Nanobody substitutions against a DUF2283 protein

The target is a DUF2283 domain-containing protein from Verrucomicrobiota.

Target sequence: MKKETQKLIVHSSRPPVVEFDAEAMAVYVRFRPGKVARTVECEASSMHVAIDLNGRGDVLGIEAIGMQELVIEQLLAAARVETPKIDYSRARLIATGSLIPA

Starting nanobody, numbered sequentially along the chain: QVQLQESGGGLVQPGGSLRLSCAASGFTSVIKRMGWFRQAPGKEREFVAASYRRVDITNYADSVKGRFTISTDNAKNTVYLQMNSLNSGDTAVYYCAALVNFDSNYRSPSAWDYWGQGTQVTVSS

Predicted complex (target, then binder):
Amino acid sequence: MKKETQKLIVHSSRPPVVEFDAEAMAVYVRFRPGKVARTVECEASSMHVAIDLNGRGDVLGIEAIGMQELVIEQLLAAARVETPKIDYSRARLIATGSLIPA
Amino acid sequence: QVQLQESGGGLVQPGGSLRLSCAASGFTSVIKRMGWFRQAPGKEREFVAASYRRVDITNYADSVKGRFTISTDNAKNTVYLQMNSLNSGDTAVYYCAALVNFDSNYRSPSAWDYWGQGTQVTVSS
Repeated sequence: MKKETQKLIVHSSRPPVVEFDAEAMAVYVRFRPGKVARTVECEASSMHVAIDLNGRGDVLGIEAIGMQELVIEQLLAAARVETPKIDYSRARLIATGSLIPA
Repeated sequence: QVQLQESGGGLVQPGGSLRLSCAASGFTSVIKRMGWFRQAPGKEREFVAASYRRVDITNYADSVKGRFTISTDNAKNTVYLQMNSLNSGDTAVYYCAALVNFDSNYRSPSAWDYWGQGTQVTVSS
């Protein structure tokens, strides 16, 4: 019997800011601003996933490295992060580096 | 709270080599990237190199590619900068930096959350 000992929750329904570093194939989905107090690593088969938490344990954002395509629902599932209903059509996207593979 | 301590600066002849070290201490588990910047007198602080801490992905300024190598020892929370084929344009104070809050604009000094005190590298003819 497996017991879920901690549930990671986004407490904001605001559209996230998505930052993408094409040179590193890294993406960060920022749900809310704040100072990172703790980072929790998750295992994923083909990428590195980490969750940033503030001092209260609220999810600030999720980092994924090794991702060529962002599918937010898949990232949330891999990270075991729950969100309220969020309108992703209003998310801001910020990118640096080349978006064309070298 | 993250503290950074650089070492390895000094005086070197053109064509020579130096290796800089930067040890991170404190709450290092939140560090996403470590990197190096430099500032020559009268100039803005400029990006030199950065490395993701948990994956082997590195980035360099064009002016140092092929001459400088950034590397990490995660067991020691330490980043290194191997500088080869040095020339007078490399004379600067070199700063170690740590990025805790993800920022895709990592080549800008404003993206970085913690800084070391700096170490002087002087390339004299």

All structures and binding effects here are predictions from modelled interfaces, not measurements.

The first design is V55S/V100F. The binder's Val55, in CDR2, rests against target His48 and Ile65, and Val100, in CDR3, against target Val36. It is predicted to bind far worse than the start, with no reliable binding mode. Serine gives up nonpolar contact and phenylalanine may be too bulky, but their effects can't be separated here.

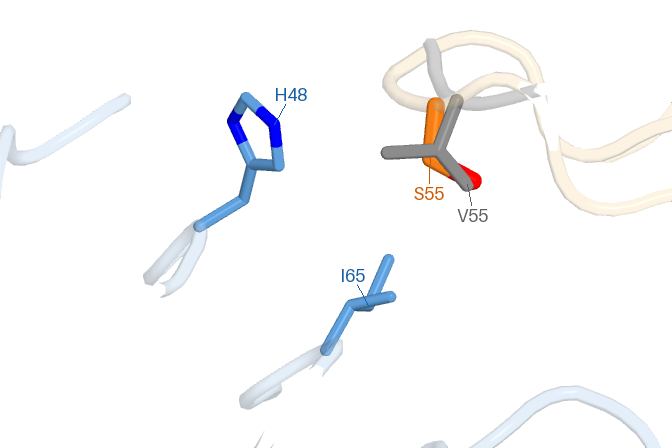
V55S beside target His48 and Ile65, with the old side chain gray, the new one orange and target residues blue. In every panel, a dashed line is a polar contact in that particular model; the discussion ignores those that don't recur across predictions.

Next comes K32Y/R54D/F102Q/Y114N. Lys32 in CDR1 and Arg54 in CDR2 form salt bridges with target Asp52 and Glu41, respectively. Phe102 in CDR3 lies against target Glu19, Ala26, Tyr28 and Glu63, while Tyr114 has no lasting contact. Predicted binding is far worse, and the complex is uncertain. Removing positive charges and an aromatic ring from this acidic surface could each contribute.

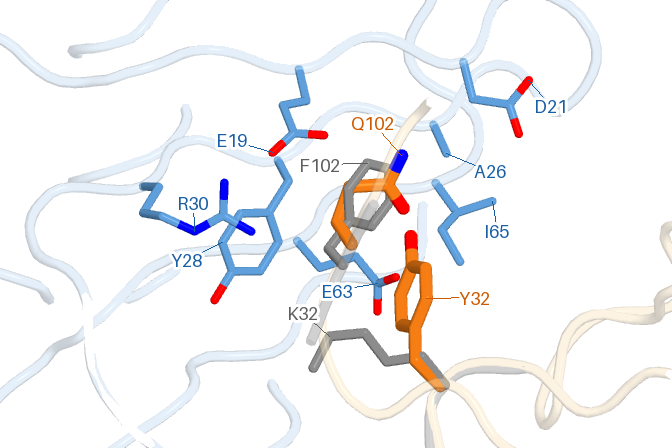
F102Q and K32Y, overlaid on the earlier pose, near target Ala26, Tyr28 and Glu63.

R54N changes only the arginine that pairs with target Glu41 and leans on His48. This design is predicted to bind worse. Asn54 still hydrogen-bonds to Glu41, but binder Tyr52 and Asn59 lose their hydrogen bonds to target Asp21 and Glu23. A short, neutral amide seems a poor replacement for arginine's reach and charge.

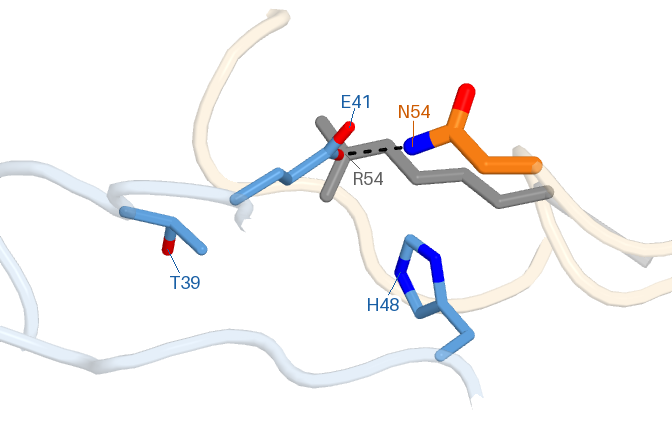
R54N with target Thr39, Glu41 and His48.

In F27Y/F102D/S104A/Y106L, Phe102 changes again, along with Phe27, which grazes target Ala37. Ser104 hydrogen-bonds to target Glu19 and Thr96, and Tyr106 to target Glu23. The prediction is far worse binding, with no dependable placement. Asp102 would bring negative charge near the target's glutamates and Ala104 lacks a hydroxyl, though neither is tested alone.

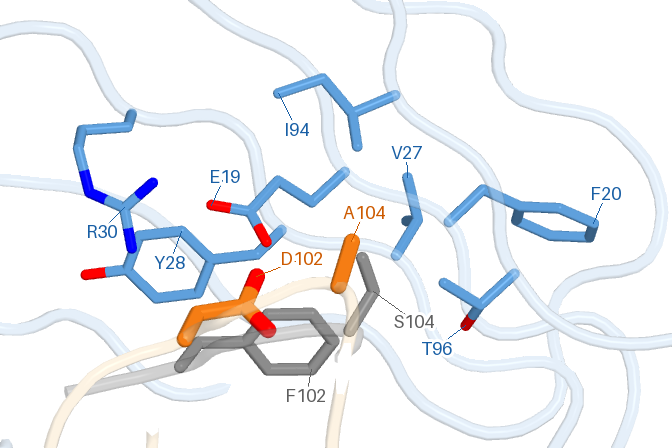
F102D and S104A, overlaid on the earlier pose, near target Glu19, Tyr28 and Thr96.

Y106T/R107I replaces CDR3 residues that engage target Glu23, the tyrosine by a hydrogen bond and the arginine by a salt bridge. It is predicted to bind about as well as the start and is not kept. Neither new residue holds on to the target, while binder Arg54 gains a salt bridge with target Glu63. The old contacts may be dispensable, or the new one may compensate.

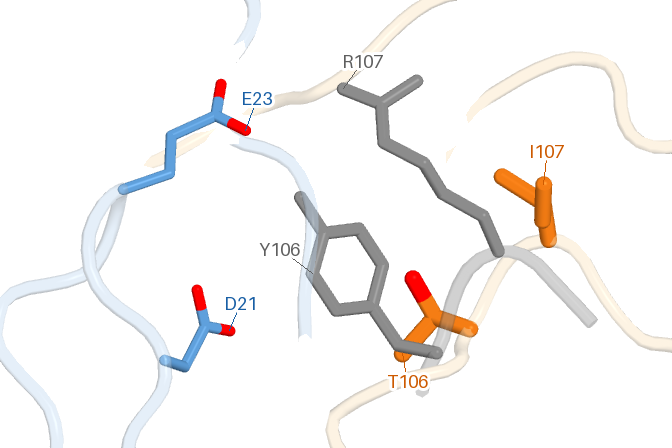
Y106T and R107I with target Asp21 and Glu23.

D103S alters a CDR3 aspartate sitting close to the like-charged target Glu19. The design is predicted to bind better and becomes the best design so far. Ser103 only brushes Glu19, so the gain probably comes from relieving repulsion.

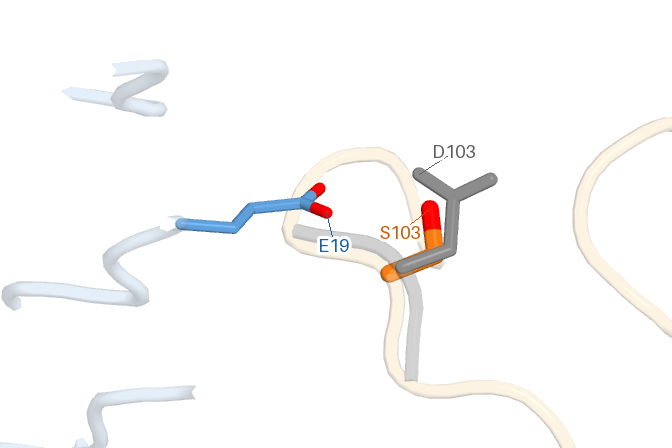
D103S beside target Glu19.

On that background, V100D replaces a valine in light contact with target Val36. Predicted binding is far worse, and no convincing complex forms. A carboxylate is probably costly to shield from water against a nonpolar neighbour.

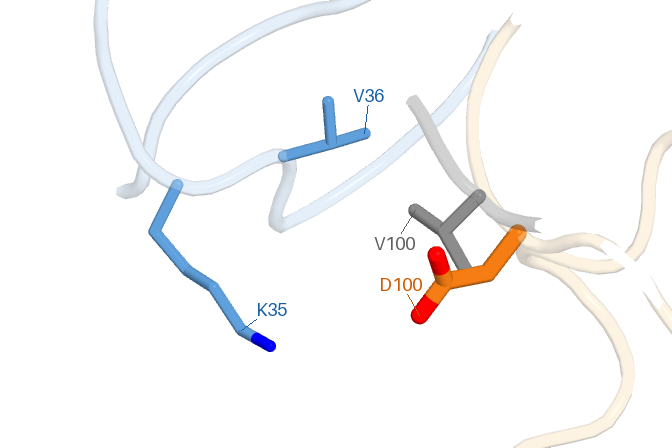
V100D with target Lys35 and Val36.

S29K/R54K/V55A/F102P spans all the CDRs. Ser29 skims target Thr39, Arg54 pairs with target Glu41, and Val55 meets target His48 and Ile65. Besides its ring contacts, Phe102 makes a backbone hydrogen bond to target Arg30. The design is expected to bind far worse, and its position is unresolved. Proline lacks both the aromatic ring and a backbone NH, making it a plausible but unproven culprit.

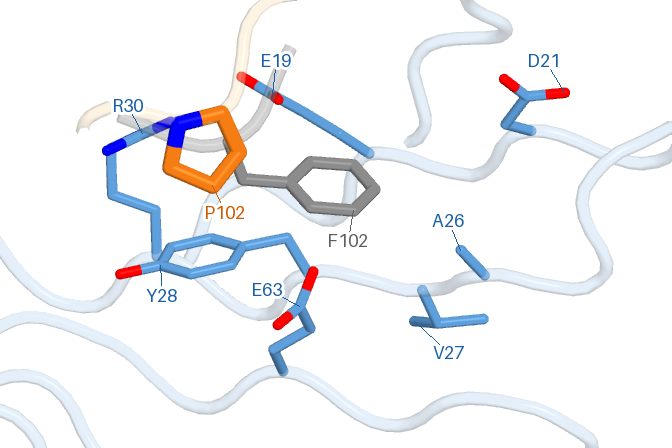
F102P among target Glu19, Ala26, Tyr28 and Arg30.

With S103R/Y106L, the serine near target Glu19 changes together with the tyrosine touching target Asp21 and Glu23. This is predicted to bind far worse. Neither replacement keeps a stable contact, so arginine finds no salt bridge with Glu19. Since losing Tyr106 was tolerated earlier, suspicion leans toward the bulky Arg103, although leucine may contribute.

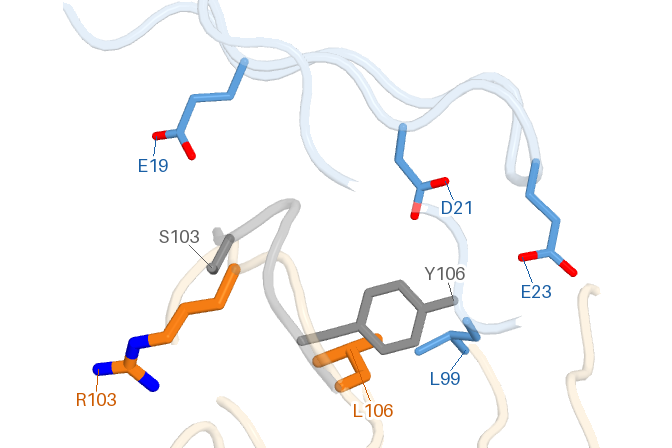
Y106L and S103R with target Glu19, Asp21 and Glu23.

K32H swaps the lysine that bridges to target Asp52 and lies against Tyr28 and Glu63. Binding is predicted to be worse. His32 hydrogen-bonds to both acids, but the salt bridge and the Tyr28 contact are gone. A mostly neutral ring apparently can't match a positive charge here.

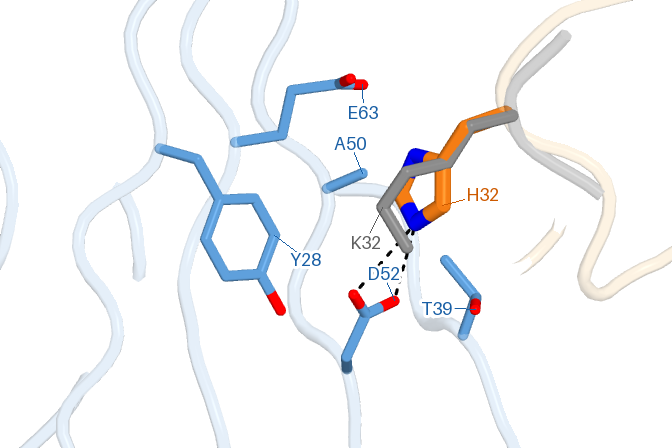
K32H with target Tyr28, Asp52 and Glu63.

S103G removes the side chain that lightly touches target Glu19. It is predicted to bind worse than the best design so far. Gly103 grazes target Glu19 and Thr96, while binder Ser104 loses hydrogen bonds to both. Extra flexibility may unsettle the loop.

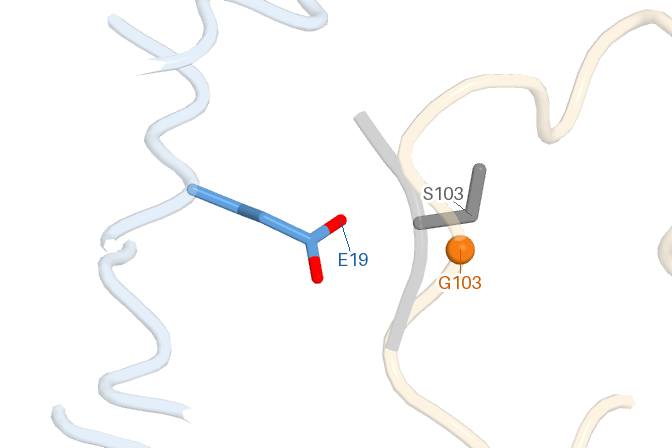
S103G beside target Glu19.

F102N, on its own, replaces the ring nestled among target Glu19, Ala26, Val27, Tyr28 and Glu63. The result is far worse predicted binding, without a trustworthy pose. A small polar amide presumably can't cover this patch of strands, which fits the earlier designs lacking Phe102.

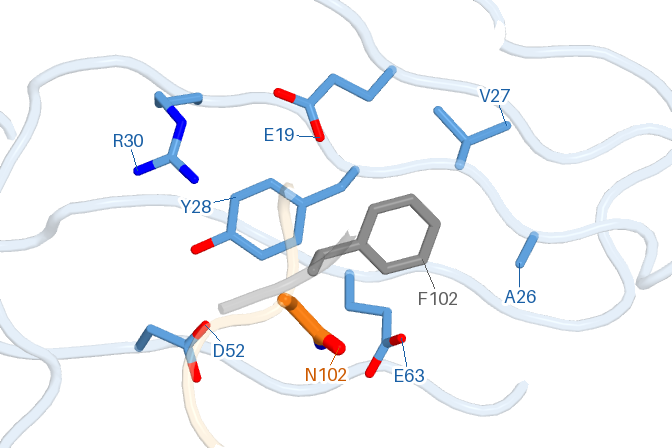
F102N among target Ala26, Val27, Tyr28 and Glu63.

S29D/V30T turns to CDR1, where Ser29 skims target Thr39 and Val30 sits against target Val36 and Arg38. The pair is predicted to bind better, making this the best design so far. Asp29 hydrogen-bonds to the Thr39 backbone and the similarly shaped Thr30 keeps valine's contacts, though binder Arg107 loses its bridge to target Glu23. The new bond may help, but neither substitution is isolated.

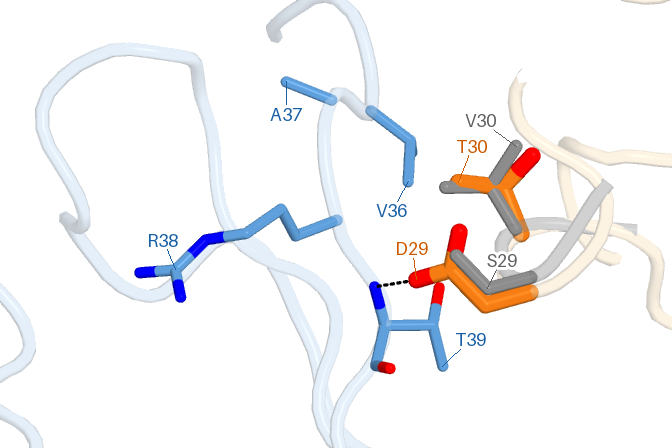
V30T and S29D with target Val36, Arg38 and Thr39.

From there, T30N/K32E/V100Y/S103M changes Thr30 and Val100, both against target Val36, plus Lys32 at target Asp52 and Ser103 near target Glu19. It is predicted to bind far worse, with no clear docking arrangement. Glu32 would face acids, and the larger residues may crowd the interface.

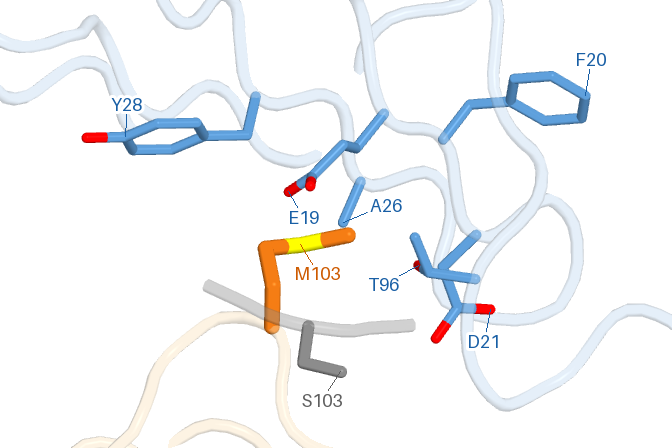
S103M near target Glu19, Tyr28 and Thr96.

S103T adds a methyl group to the serine at the edge of target Glu19. Predicted binding is worse. Thr103 gains a hydrogen bond to Glu19, yet binder Ser104 no longer lies snugly against that residue. Branching may disturb the neighbour's fit.

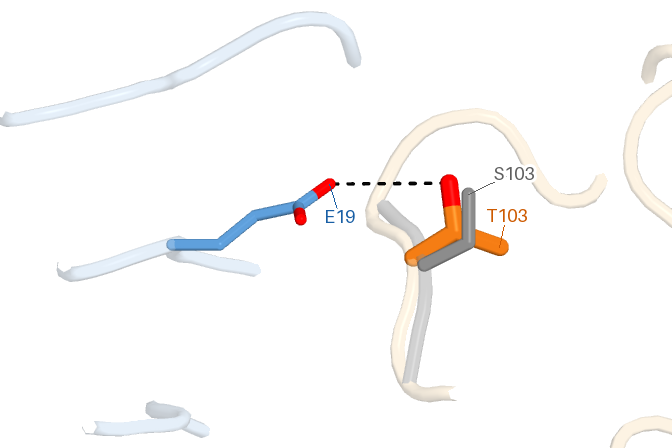
S103T beside target Glu19.

Next is V55I/N59R/N101P/Y106R. Val55 contacts target His48 and Ile65, Asn59 and Tyr106 hydrogen-bond to target Glu23, and Asn101 brushes target Gly34 and Val36. The design is predicted to bind far worse and has no credible pose. The arginines suit Glu23 in charge, but their bulk, or proline's restriction of CDR3, could outweigh that.

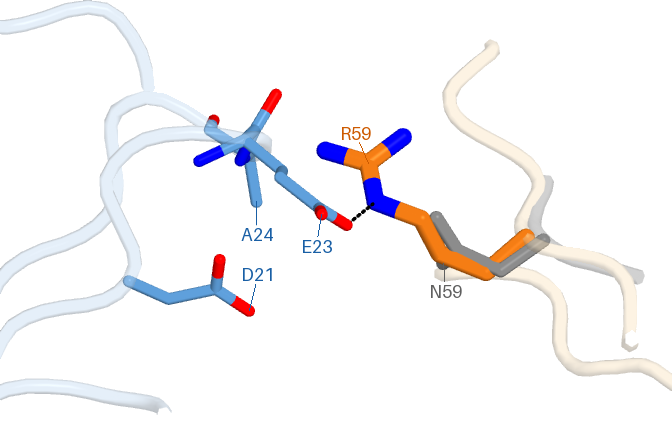
N59R with target Asp21, Glu23 and Ala24.

In T30S/Y52R/R53Q/S104E, Thr30 touches target Val36 and Arg38, while Arg53 has no regular partner. Binder Tyr52 hydrogen-bonds to target Asp21 and covers Ala24, Ala26 and Ile65, and Ser104 bonds to target Glu19 and Thr96. Far worse binding is predicted, with the placement in doubt. Likely contributors are the lost aromatic cover and repulsion between Glu104 and target Glu19.

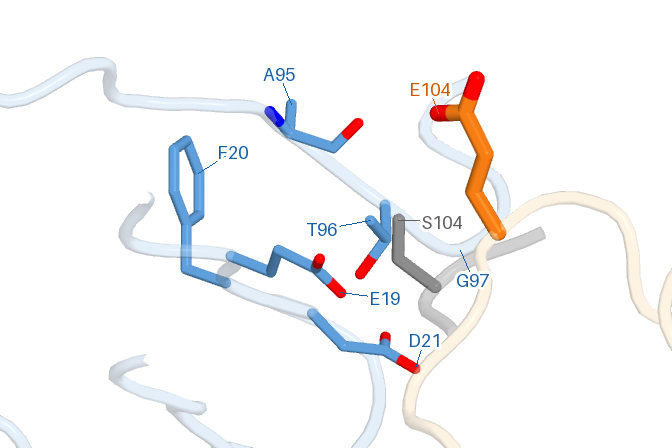
S104E near target Glu19, Asp21 and Thr96.

V55S/I57S/L99Q/N101E replaces Val55, against target His48 and Ile65, and Ile57, against target Ala24. In CDR3, Leu99 makes no lasting contact and Asn101 skims target Gly34 and Val36. This design is predicted to bind better and takes over as the best design so far. Ser55, Ser57 and Glu101 hydrogen-bond to the target backbone at Ala24, Glu23 and Val36, respectively, while Gln99 stays unengaged. Binder Tyr52 switches its hydrogen bond from target Asp21 to Glu63, and Asp29 and Asn59 lose theirs. The backbone bonds may explain the gain, but the credit belongs to the set. V55S also appeared in the first design, which points to V100F as the problem there, although the backgrounds differ.

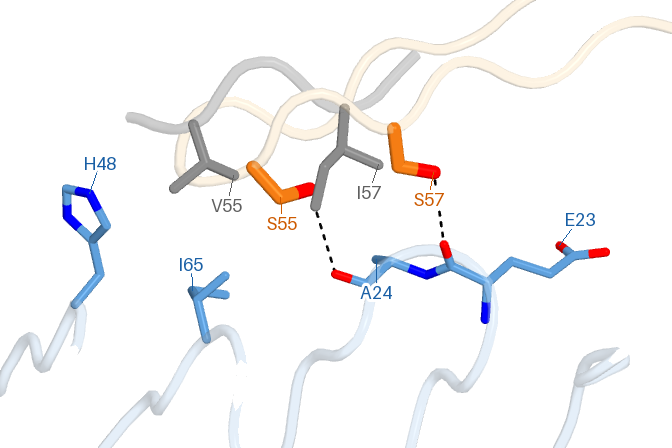
I57S and V55S with target Glu23, Ala24, His48 and Ile65.

D56G changes a CDR2 aspartate with no consistent target contact. Predicted binding is about the same, so it is not kept. Gly56 is also unengaged, and gains elsewhere, including binder Asp29's restored bond to target Thr39, bring no clear benefit.

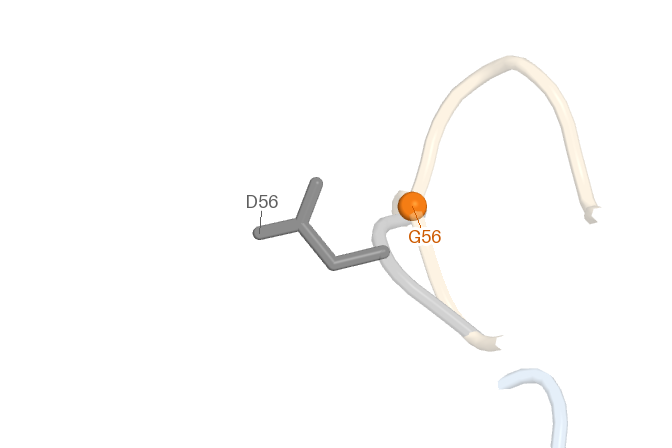
D56G, with no target residue close enough to be drawn.

The best design overall carries S29D/V30T/V55S/I57S/L99Q/N101E/D103S. It is predicted to bind far better than the start, with a confidently modelled interface.

Final sequence: QVQLQESGGGLVQPGGSLRLSCAASGFTDTIKRMGWFRQAPGKEREFVAASYRRSDSTNYADSVKGRFTISTDNAKNTVYLQMNSLNSGDTAVYYCAAQVEFSSNYRSPSAWDYWGQGTQVTVSS

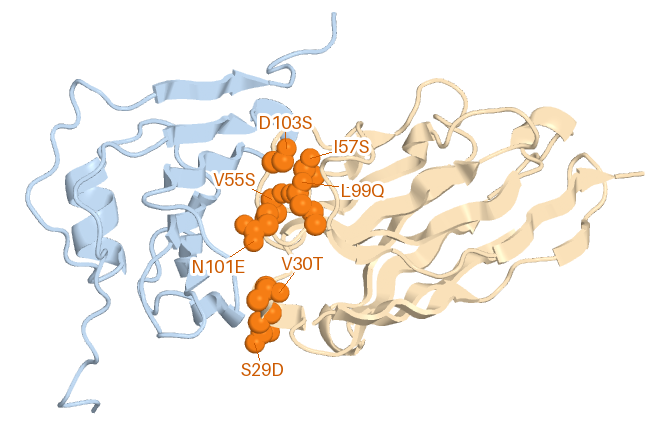
The final complex, with the target pale blue, the binder pale orange and side chains that differ from the start as orange spheres.

For this target, the predictions favor aromatic contact surrounded by positive charge. Keep binder Phe102 against target Ala26 and Tyr28, and keep Lys32 and Arg54 paired with target Asp52 and Glu41. Binder Tyr52 over target Ala24, Ala26 and Ile65, and Arg33 at target Asp21, also persist, though neither is tested alone.

Near target Val36, compact side chains such as binder Thr30 and Val100 are favored. Beside target Glu19, serine does best of the residues tried at 103, and Ser104 supplies hydrogen bonds. Serines at 55 and 57 and glutamate at 101, supported only as a group, reach the target's backbone.

The predictions argue against acids at binder positions 100 and 103, shrinking Phe102, and trading the salt bridges at 32 and 54 for neutral hydrogen bonds. An added hydrogen bond alone is no guarantee of better predicted binding.